Side-chain swaps in a nanobody against a beta-lactamase domain protein

The target, a beta-lactamase domain protein from Acidobacteriota (possibly one domain of it), had this sequence: MGTVDVYLTTHHGKKTSSSPQMVWALHPKVAIMNNGPTTGGSVEAWTTVHNSPGLLDLWQLHKALLNDKSHNSGESYIANLDEHCEGSWIKLTAAQDGSFTVENSRTGYSKSYKK

The starting binder was a nanobody: EVQLQASGGGLVQAGGSLRLSCAASGRTSSTGSTAWFRQAPGKEREFVTAILWSDGDASYTDSVKGRFTISRDNAKNTVYLEMNSLKPEDTAVYYCATSSLELFIFGGGDELYDYWGQGTQVTVSS

Here is the predicted structure of the unmutated complex.
Amino acid sequence: MGTVDVYLTTHHGKKTSSSPQMVWALHPKVAIMNNGPTTGGSVEAWTTVHNSPGLLDLWQLHKALLNDKSHNSGESYIANLDEHCEGSWIKLTAAQDGSFTVENSRTGYSKSYKK
Amino acid sequence: EVQLQASGGGLVQAGGSLRLSCAASGRTSSTGSTAWFRQAPGKEREFVTAILWSDGDASYTDSVKGRFTISRDNAKNTVYLEMNSLKPEDTAVYYCATSSLELFIFGGGDELYDYWGQGTQVTVSS
Repeated sequence: MGTVDVYLTTHHGKKTSSSPQMVWALHPKVAIMNNGPTTGGSVEAWTTVHNSPGLLDLWQLHKALLNDKSHNSGESYIANLDEHCEGSWIKLTAAQDGSFTVENSRTGYSKSYKK
Repeated sequence: EVQLQASGGGLVQAGGSLRLSCAASGRTSSTGSTAWFRQAPGKEREFVTAILWSDGDASYTDSVKGRFTISRDNAKNTVYLEMNSLKPEDTAVYYCATSSLELFIFGGGDELYDYWGQGTQVTVSS
């Protein structure tokens, strides 16, 4: 298992929980939680990803509505805030040199990362 | 849960054309991305092209630019790959994959896609 720059979580075809040993061994620079409003972003899962060694930022496709404020990223990193919002996206653009940019369509906030 | 069905492969002579389809069933969203990957015998799977669902923007690996066109029919939840001017080097099993994220990845990135279809064989004879 090697080092990766971006780690994705998903609720569409994989279990949403991951052990700290699995996630932390990846040493992700950036994580994107591919969660819904009430699925895929439990406090345990969020905390495991958030505590990954070396992690710079944690982006979320949706605010985890079952979590309190301390277990959600800042709103600039969250594409969809309400249960009925589903049209905003997180976009990952990656170049061949390994650099990448993450963008939140709701706010226009974007951030670039070096390899 | 999303299920993907890739189809449209076949045997074609060099210079010919094929159209691949990737039909999605199950729960889908209005945002996300679909990519095509291919794997030739004895080689690692490689990125071919991707389309963003929100605006239809697309990226292509260099070896297929100008020959392949990806498109999406939102009403049918189907992504198409129009393959023209086919070469023997295009022979591979083609796989479609989706993510609920808008992934504009220039090469690579298999691990970033959540759902994968079974492949469809494309064989280009000389």

The site centred on the target strand from I90 to A95, with strand residues L8 and I32 and loop residues N34 and W89 nearby. The nanobody's CDR3 loop paired with that strand through backbone hydrogen bonds, while CDR1 and CDR2 touched the site more sparingly. Residues are numbered sequentially along each chain, not by an antibody scheme.

All structures and binding outcomes here were computed, and none was measured. Each step made one or more swaps in the template, the best design up to that point, and was compared with it.

The first step was L103->V in CDR3, where the leucine rested against target L92. This was predicted to weaken binding, and the template stayed. The variant could not be placed reliably on the target. Valine is shorter and branches nearer the backbone, so it may have fallen short of L92.

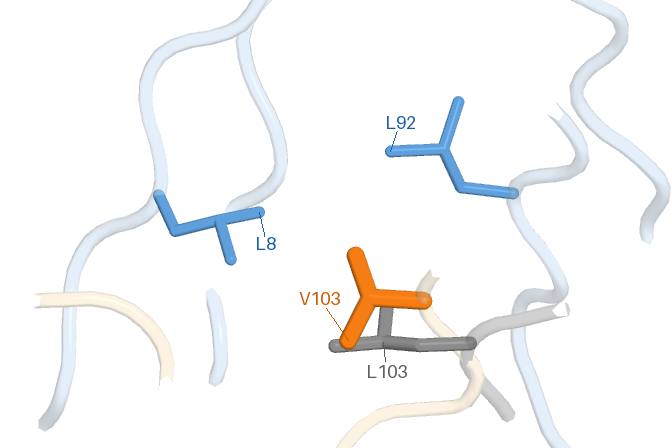
L103->V near target L8 and L92, with the old side chain gray, the new one orange and target residues blue. In every panel, a dashed line is a polar contact in that particular model; a bond that most other predictions lack is treated as absent in the text.

D114->F replaced a CDR3 aspartate that hydrogen-bonded to target N34. Affinity was expected to drop, and the swap was discarded. The modelled binding position became uncertain, plausibly because a phenyl ring cannot accept the asparagine's hydrogen bond.

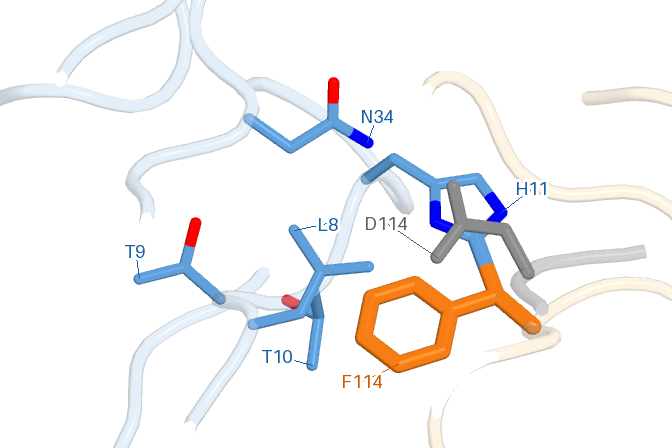
D114->F near target L8, T9, T10, H11 and N34.

In CDR1, T31->I changed a threonine lying against target G87 and W89. The swap was predicted to weaken binding and was not kept. No dependable complex emerged. Isoleucine adds bulk and lacks the hydroxyl, either of which might matter so close to a loop's backbone.

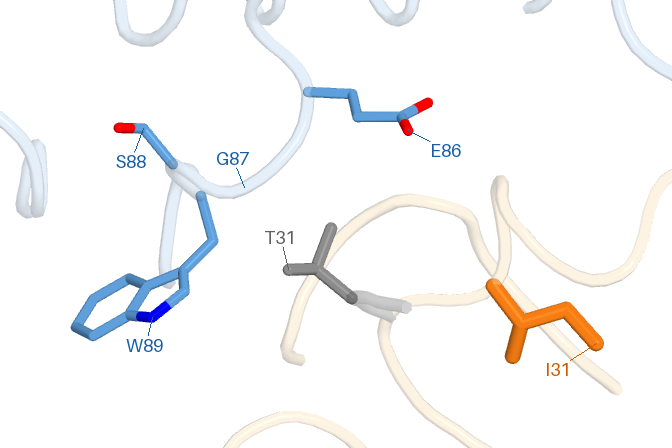
T31->I, overlaid on the template's pose, near target E86, G87, S88 and W89.

S99->V altered a CDR3 serine with no consistent target contact. It was expected to reduce affinity, leaving the template in place. The variant's placement was uncertain, and lost contacts offered no explanation, though a branched side chain might have disturbed the loop's shape.

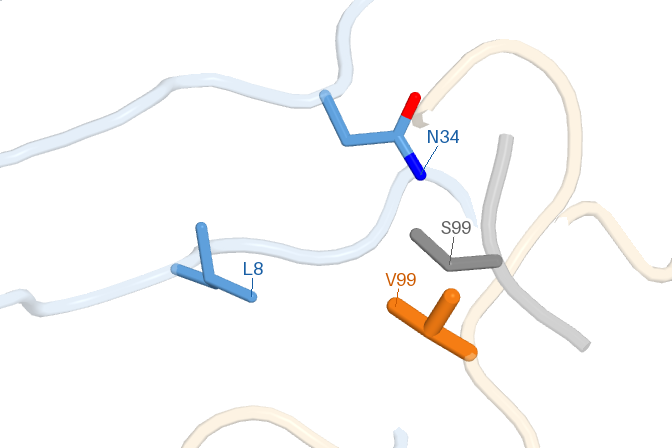
S99->V near target L8 and N34.

Next came D114->E + Y115->W, at the aspartate bonded to target N34 and a tyrosine lying against target H12. The pair was predicted to strengthen binding and became the template. E114 kept the hydrogen bond and also packed against target L8, whereas W115 only grazed H12. Binder L101 traded its contact with target N34 for one with I90. Glutamate's extra methylene may have added nonpolar contact while preserving the polar one, but the two swaps could not be credited separately.

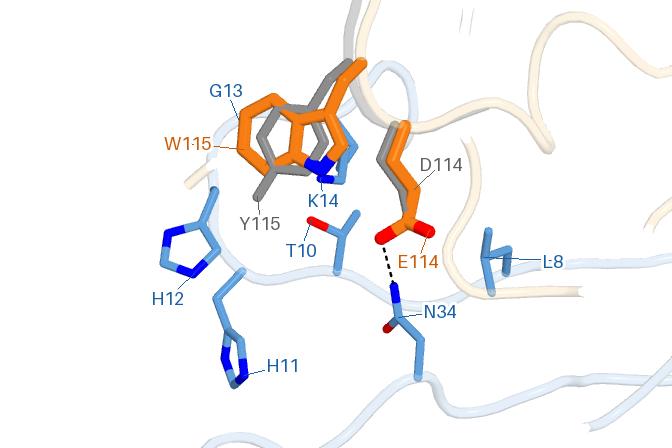
D114->E + Y115->W near target L8, H12 and N34.

S54->I + S99->F + W115->L changed one CDR2 and two CDR3 residues, which brushed target W89, L8 and H12 respectively. Binding was predicted to weaken greatly, and all three were dropped. The complex could not be modelled with confidence. Enlarging S99 had been unfavorable once already, which made it a suspect without clearing the others.

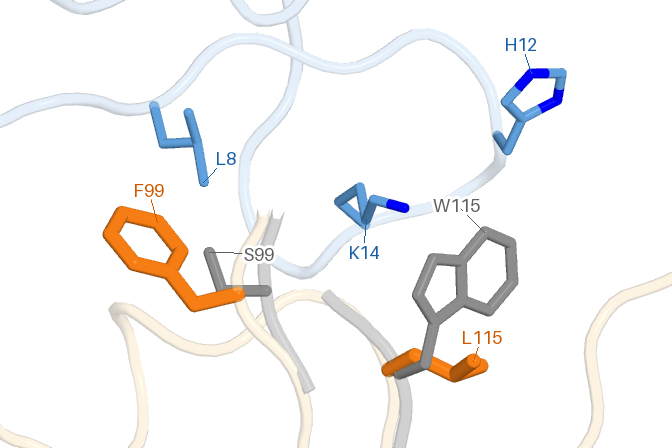
S99->F and W115->L, overlaid on the template's pose, near target L8, H12 and K14.

F104->H fell within the paired stretch of CDR3, where the phenylalanine lay against target T93 and its backbone bonded to target L92 and A94. This was expected to enhance affinity greatly, and it entered the template. Histidine made the same contacts, so they did not explain the gain. A smaller, more polar ring may simply have been a better neighbor for threonine.

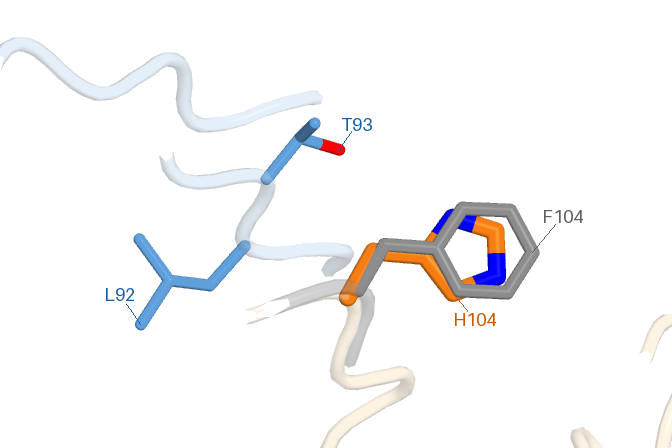
F104->H near target L92 and T93.

E102->R reversed the charge of a residue that packed against target W89 and K91 and made backbone bonds to target I90 and L92. Predicted binding was much weaker, so the glutamate stayed. The nanobody shifted, leaving R102 without those bonds and only skimming target residues such as L61, E86 and W89. Binder L103 lost its contact with L92 and I105 lost A94, although S100 gained a hydrogen bond to target N34. Repulsion between arginine and K91 was a plausible cause.

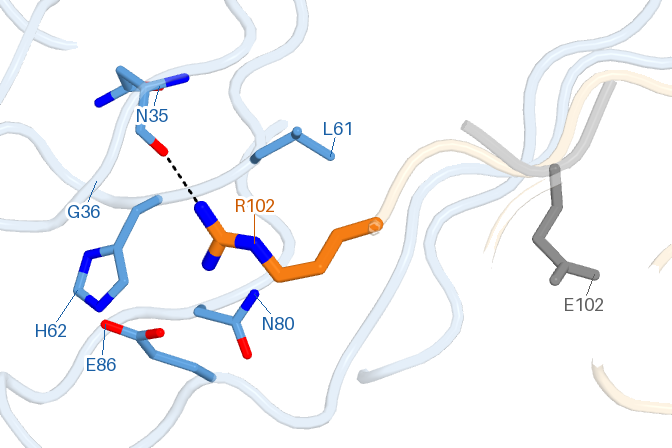
E102->R, with the old binder overlaid on the new pose, near target N35, G36, L61, H62, N80 and E86.

H104->Y + W115->Y changed the histidine beside target T93 and the tryptophan grazing target H12. Together they were expected to reduce affinity sharply, and neither was kept. Both tyrosines reproduced the old contacts, including the backbone bonds at 104, so the loss had no visible cause. It was consistent with a preference for the smaller ring at 104, but this step did not isolate that swap.

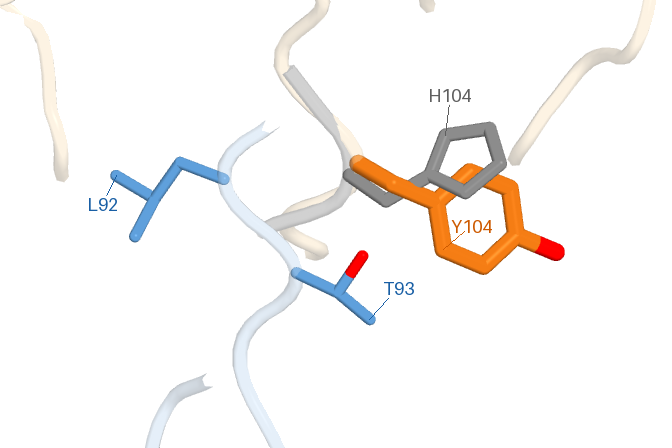
H104->Y near target L92 and T93.

S100->D put a charge on a CDR3 serine that by then only lightly touched target N34 and L61. The prediction was for weaker binding, and the template was unchanged. Aspartate brushed the same residues plus target H12. It may have paid for losing surrounding water without finding a good partner in return.

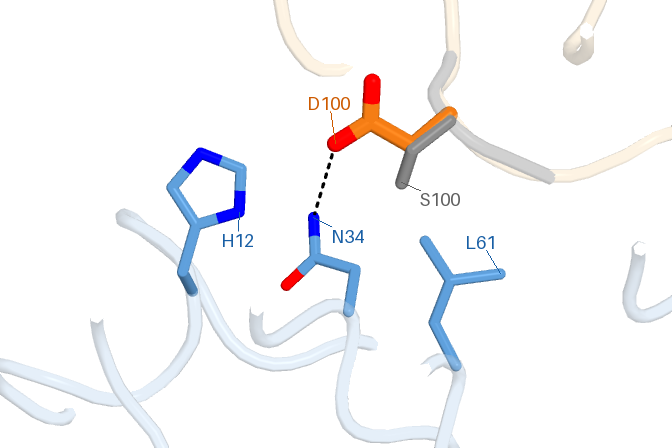
S100->D near target H12, N34 and L61.

L52->F + L103->F involved a CDR2 leucine grazing target K91 and the CDR3 leucine on target L92. A large loss of affinity was expected, and the pair was set aside. No trustworthy arrangement was found. Either ring could have crowded the strand.

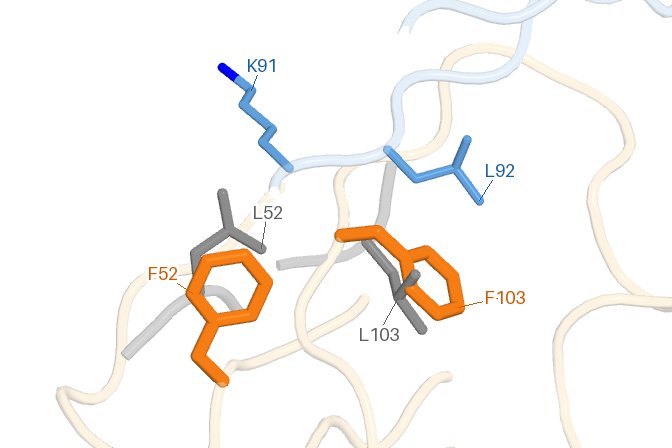
L52->F + L103->F near target K91 and L92.

S100->E + L101->M + H104->K changed the serine near target N34 and L61, the leucine nestled among target L8, I32 and I90, and the histidine on target T93. The combination was predicted to weaken binding greatly and was rejected. Its position on the target was unresolved. Three flexible side chains, two of them charged, may have unsettled the loop, but no single one could be blamed.

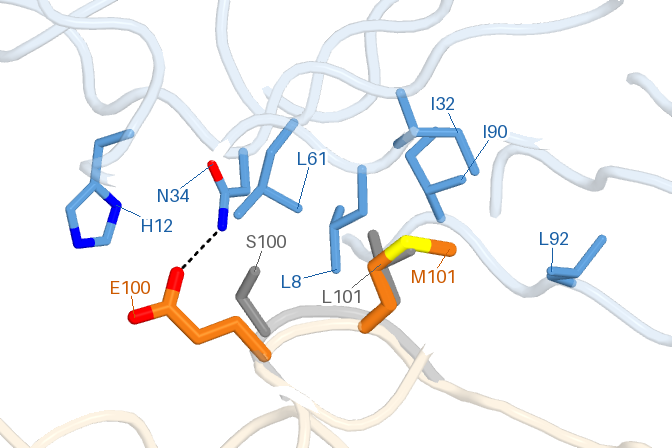
S100->E and L101->M near target L8, I32, N34, L61 and I90.

L103->Y returned to the leucine against target L92, with no accompanying swap. Affinity was expected to fall steeply, so leucine remained. Again the variant had no reliable placement. With a smaller residue and a larger one each unfavorable alone, this spot appeared to select for leucine's size and shape.

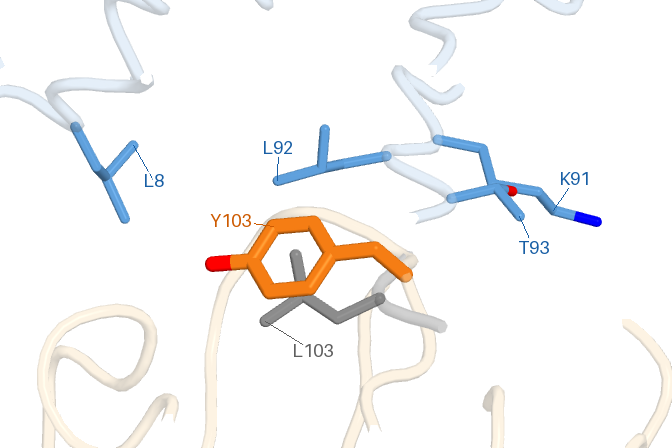
L103->Y, overlaid on the template's pose, near target L8, K91, L92 and T93.

S29->W + D55->S + L101->V spanned all three CDRs. S29 grazed target E86, D55 had no regular contact, and L101 packed among target L8, I32 and I90. The trio was predicted to strengthen binding and became the template. V101 kept those three partners, while neither W29 nor S55 touched the target consistently. Valine, which favors strand conformations, might have steadied the neighboring backbone pairing, but indirect effects of the other swaps were also possible.

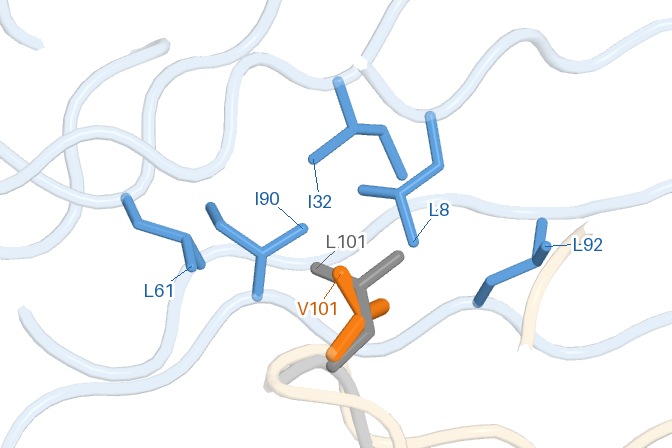
L101->V near target L8, I32, L61, I90 and L92.

W115->Y was then tried alone, at a tryptophan that no longer held any lasting target contact. Predicted binding was essentially unchanged, and the template kept tryptophan. Tyrosine formed a hydrogen bond to target H12, evidently for little net benefit. Although the template had changed in between, this pointed to H104->Y as the likelier culprit in the earlier double swap.

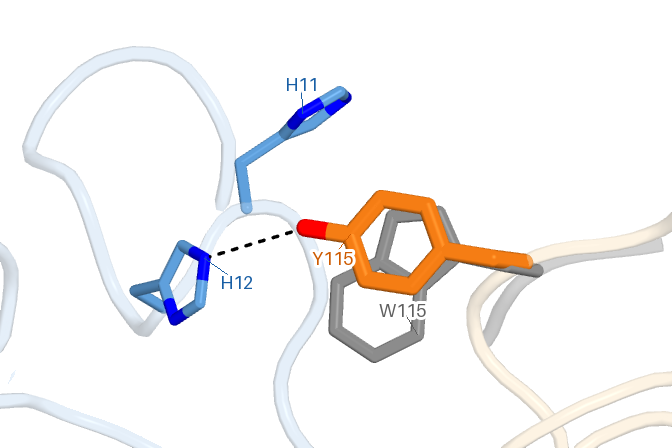
W115->Y near target H11 and H12.

E102->N removed the charge from the glutamate that lay against target W89 and K91 and paired with the target strand. It was expected to reduce affinity greatly and was not adopted. The model gave no convincing complex. Since a neutral residue also fared badly, repulsion alone could not account for this position's sensitivity. Glutamate's length and its negative charge near K91 probably both helped.

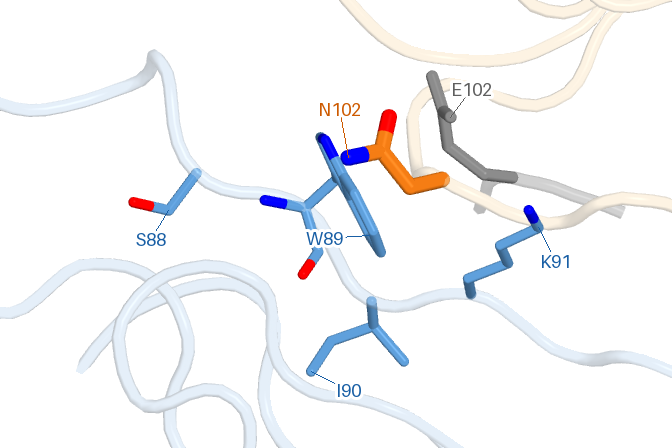
E102->N, overlaid on the template's pose, near target S88, W89, I90 and K91.

The best design carried S29->W + D55->S + L101->V + F104->H + D114->E + Y115->W. It had a confidently modelled interface and was predicted to bind far more strongly than the starting nanobody.

Its sequence was: EVQLQASGGGLVQAGGSLRLSCAASGRTWSTGSTAWFRQAPGKEREFVTAILWSSGDASYTDSVKGRFTISRDNAKNTVYLEMNSLKPEDTAVYYCATSSVELHIFGGGDELYEWWGQGTQVTVSS

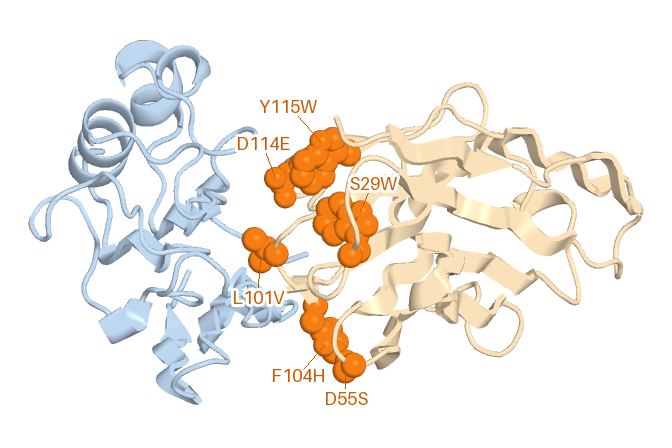
The whole final complex, with the target pale blue, the binder pale orange and side chains that differ from the start as orange spheres.

For this target, the predictions favor a CDR3 paired with the I90 to A94 strand through the backbones of binder residues 102 and 104. Side chains still matter along that stretch: glutamate at 102 beside target W89 and K91, leucine at 103 against L92, and histidine at 104 beside T93. They also favor an aliphatic residue such as valine at 101 among target L8, I32 and I90, a hydrogen-bond acceptor such as glutamate at 114 for N34, and threonine at 31 against G87 and W89. Binder I105 and F106 covered the target from L92 to Q96, and L112 touched V6, but none of these was varied.

The predictions argue against arginine or asparagine at 102, valine or an aromatic ring at 103, larger rings at 104, phenylalanine at 114, isoleucine at 31, added bulk at 99 and an acid at 100. Position 115 accepts either tyrosine or tryptophan.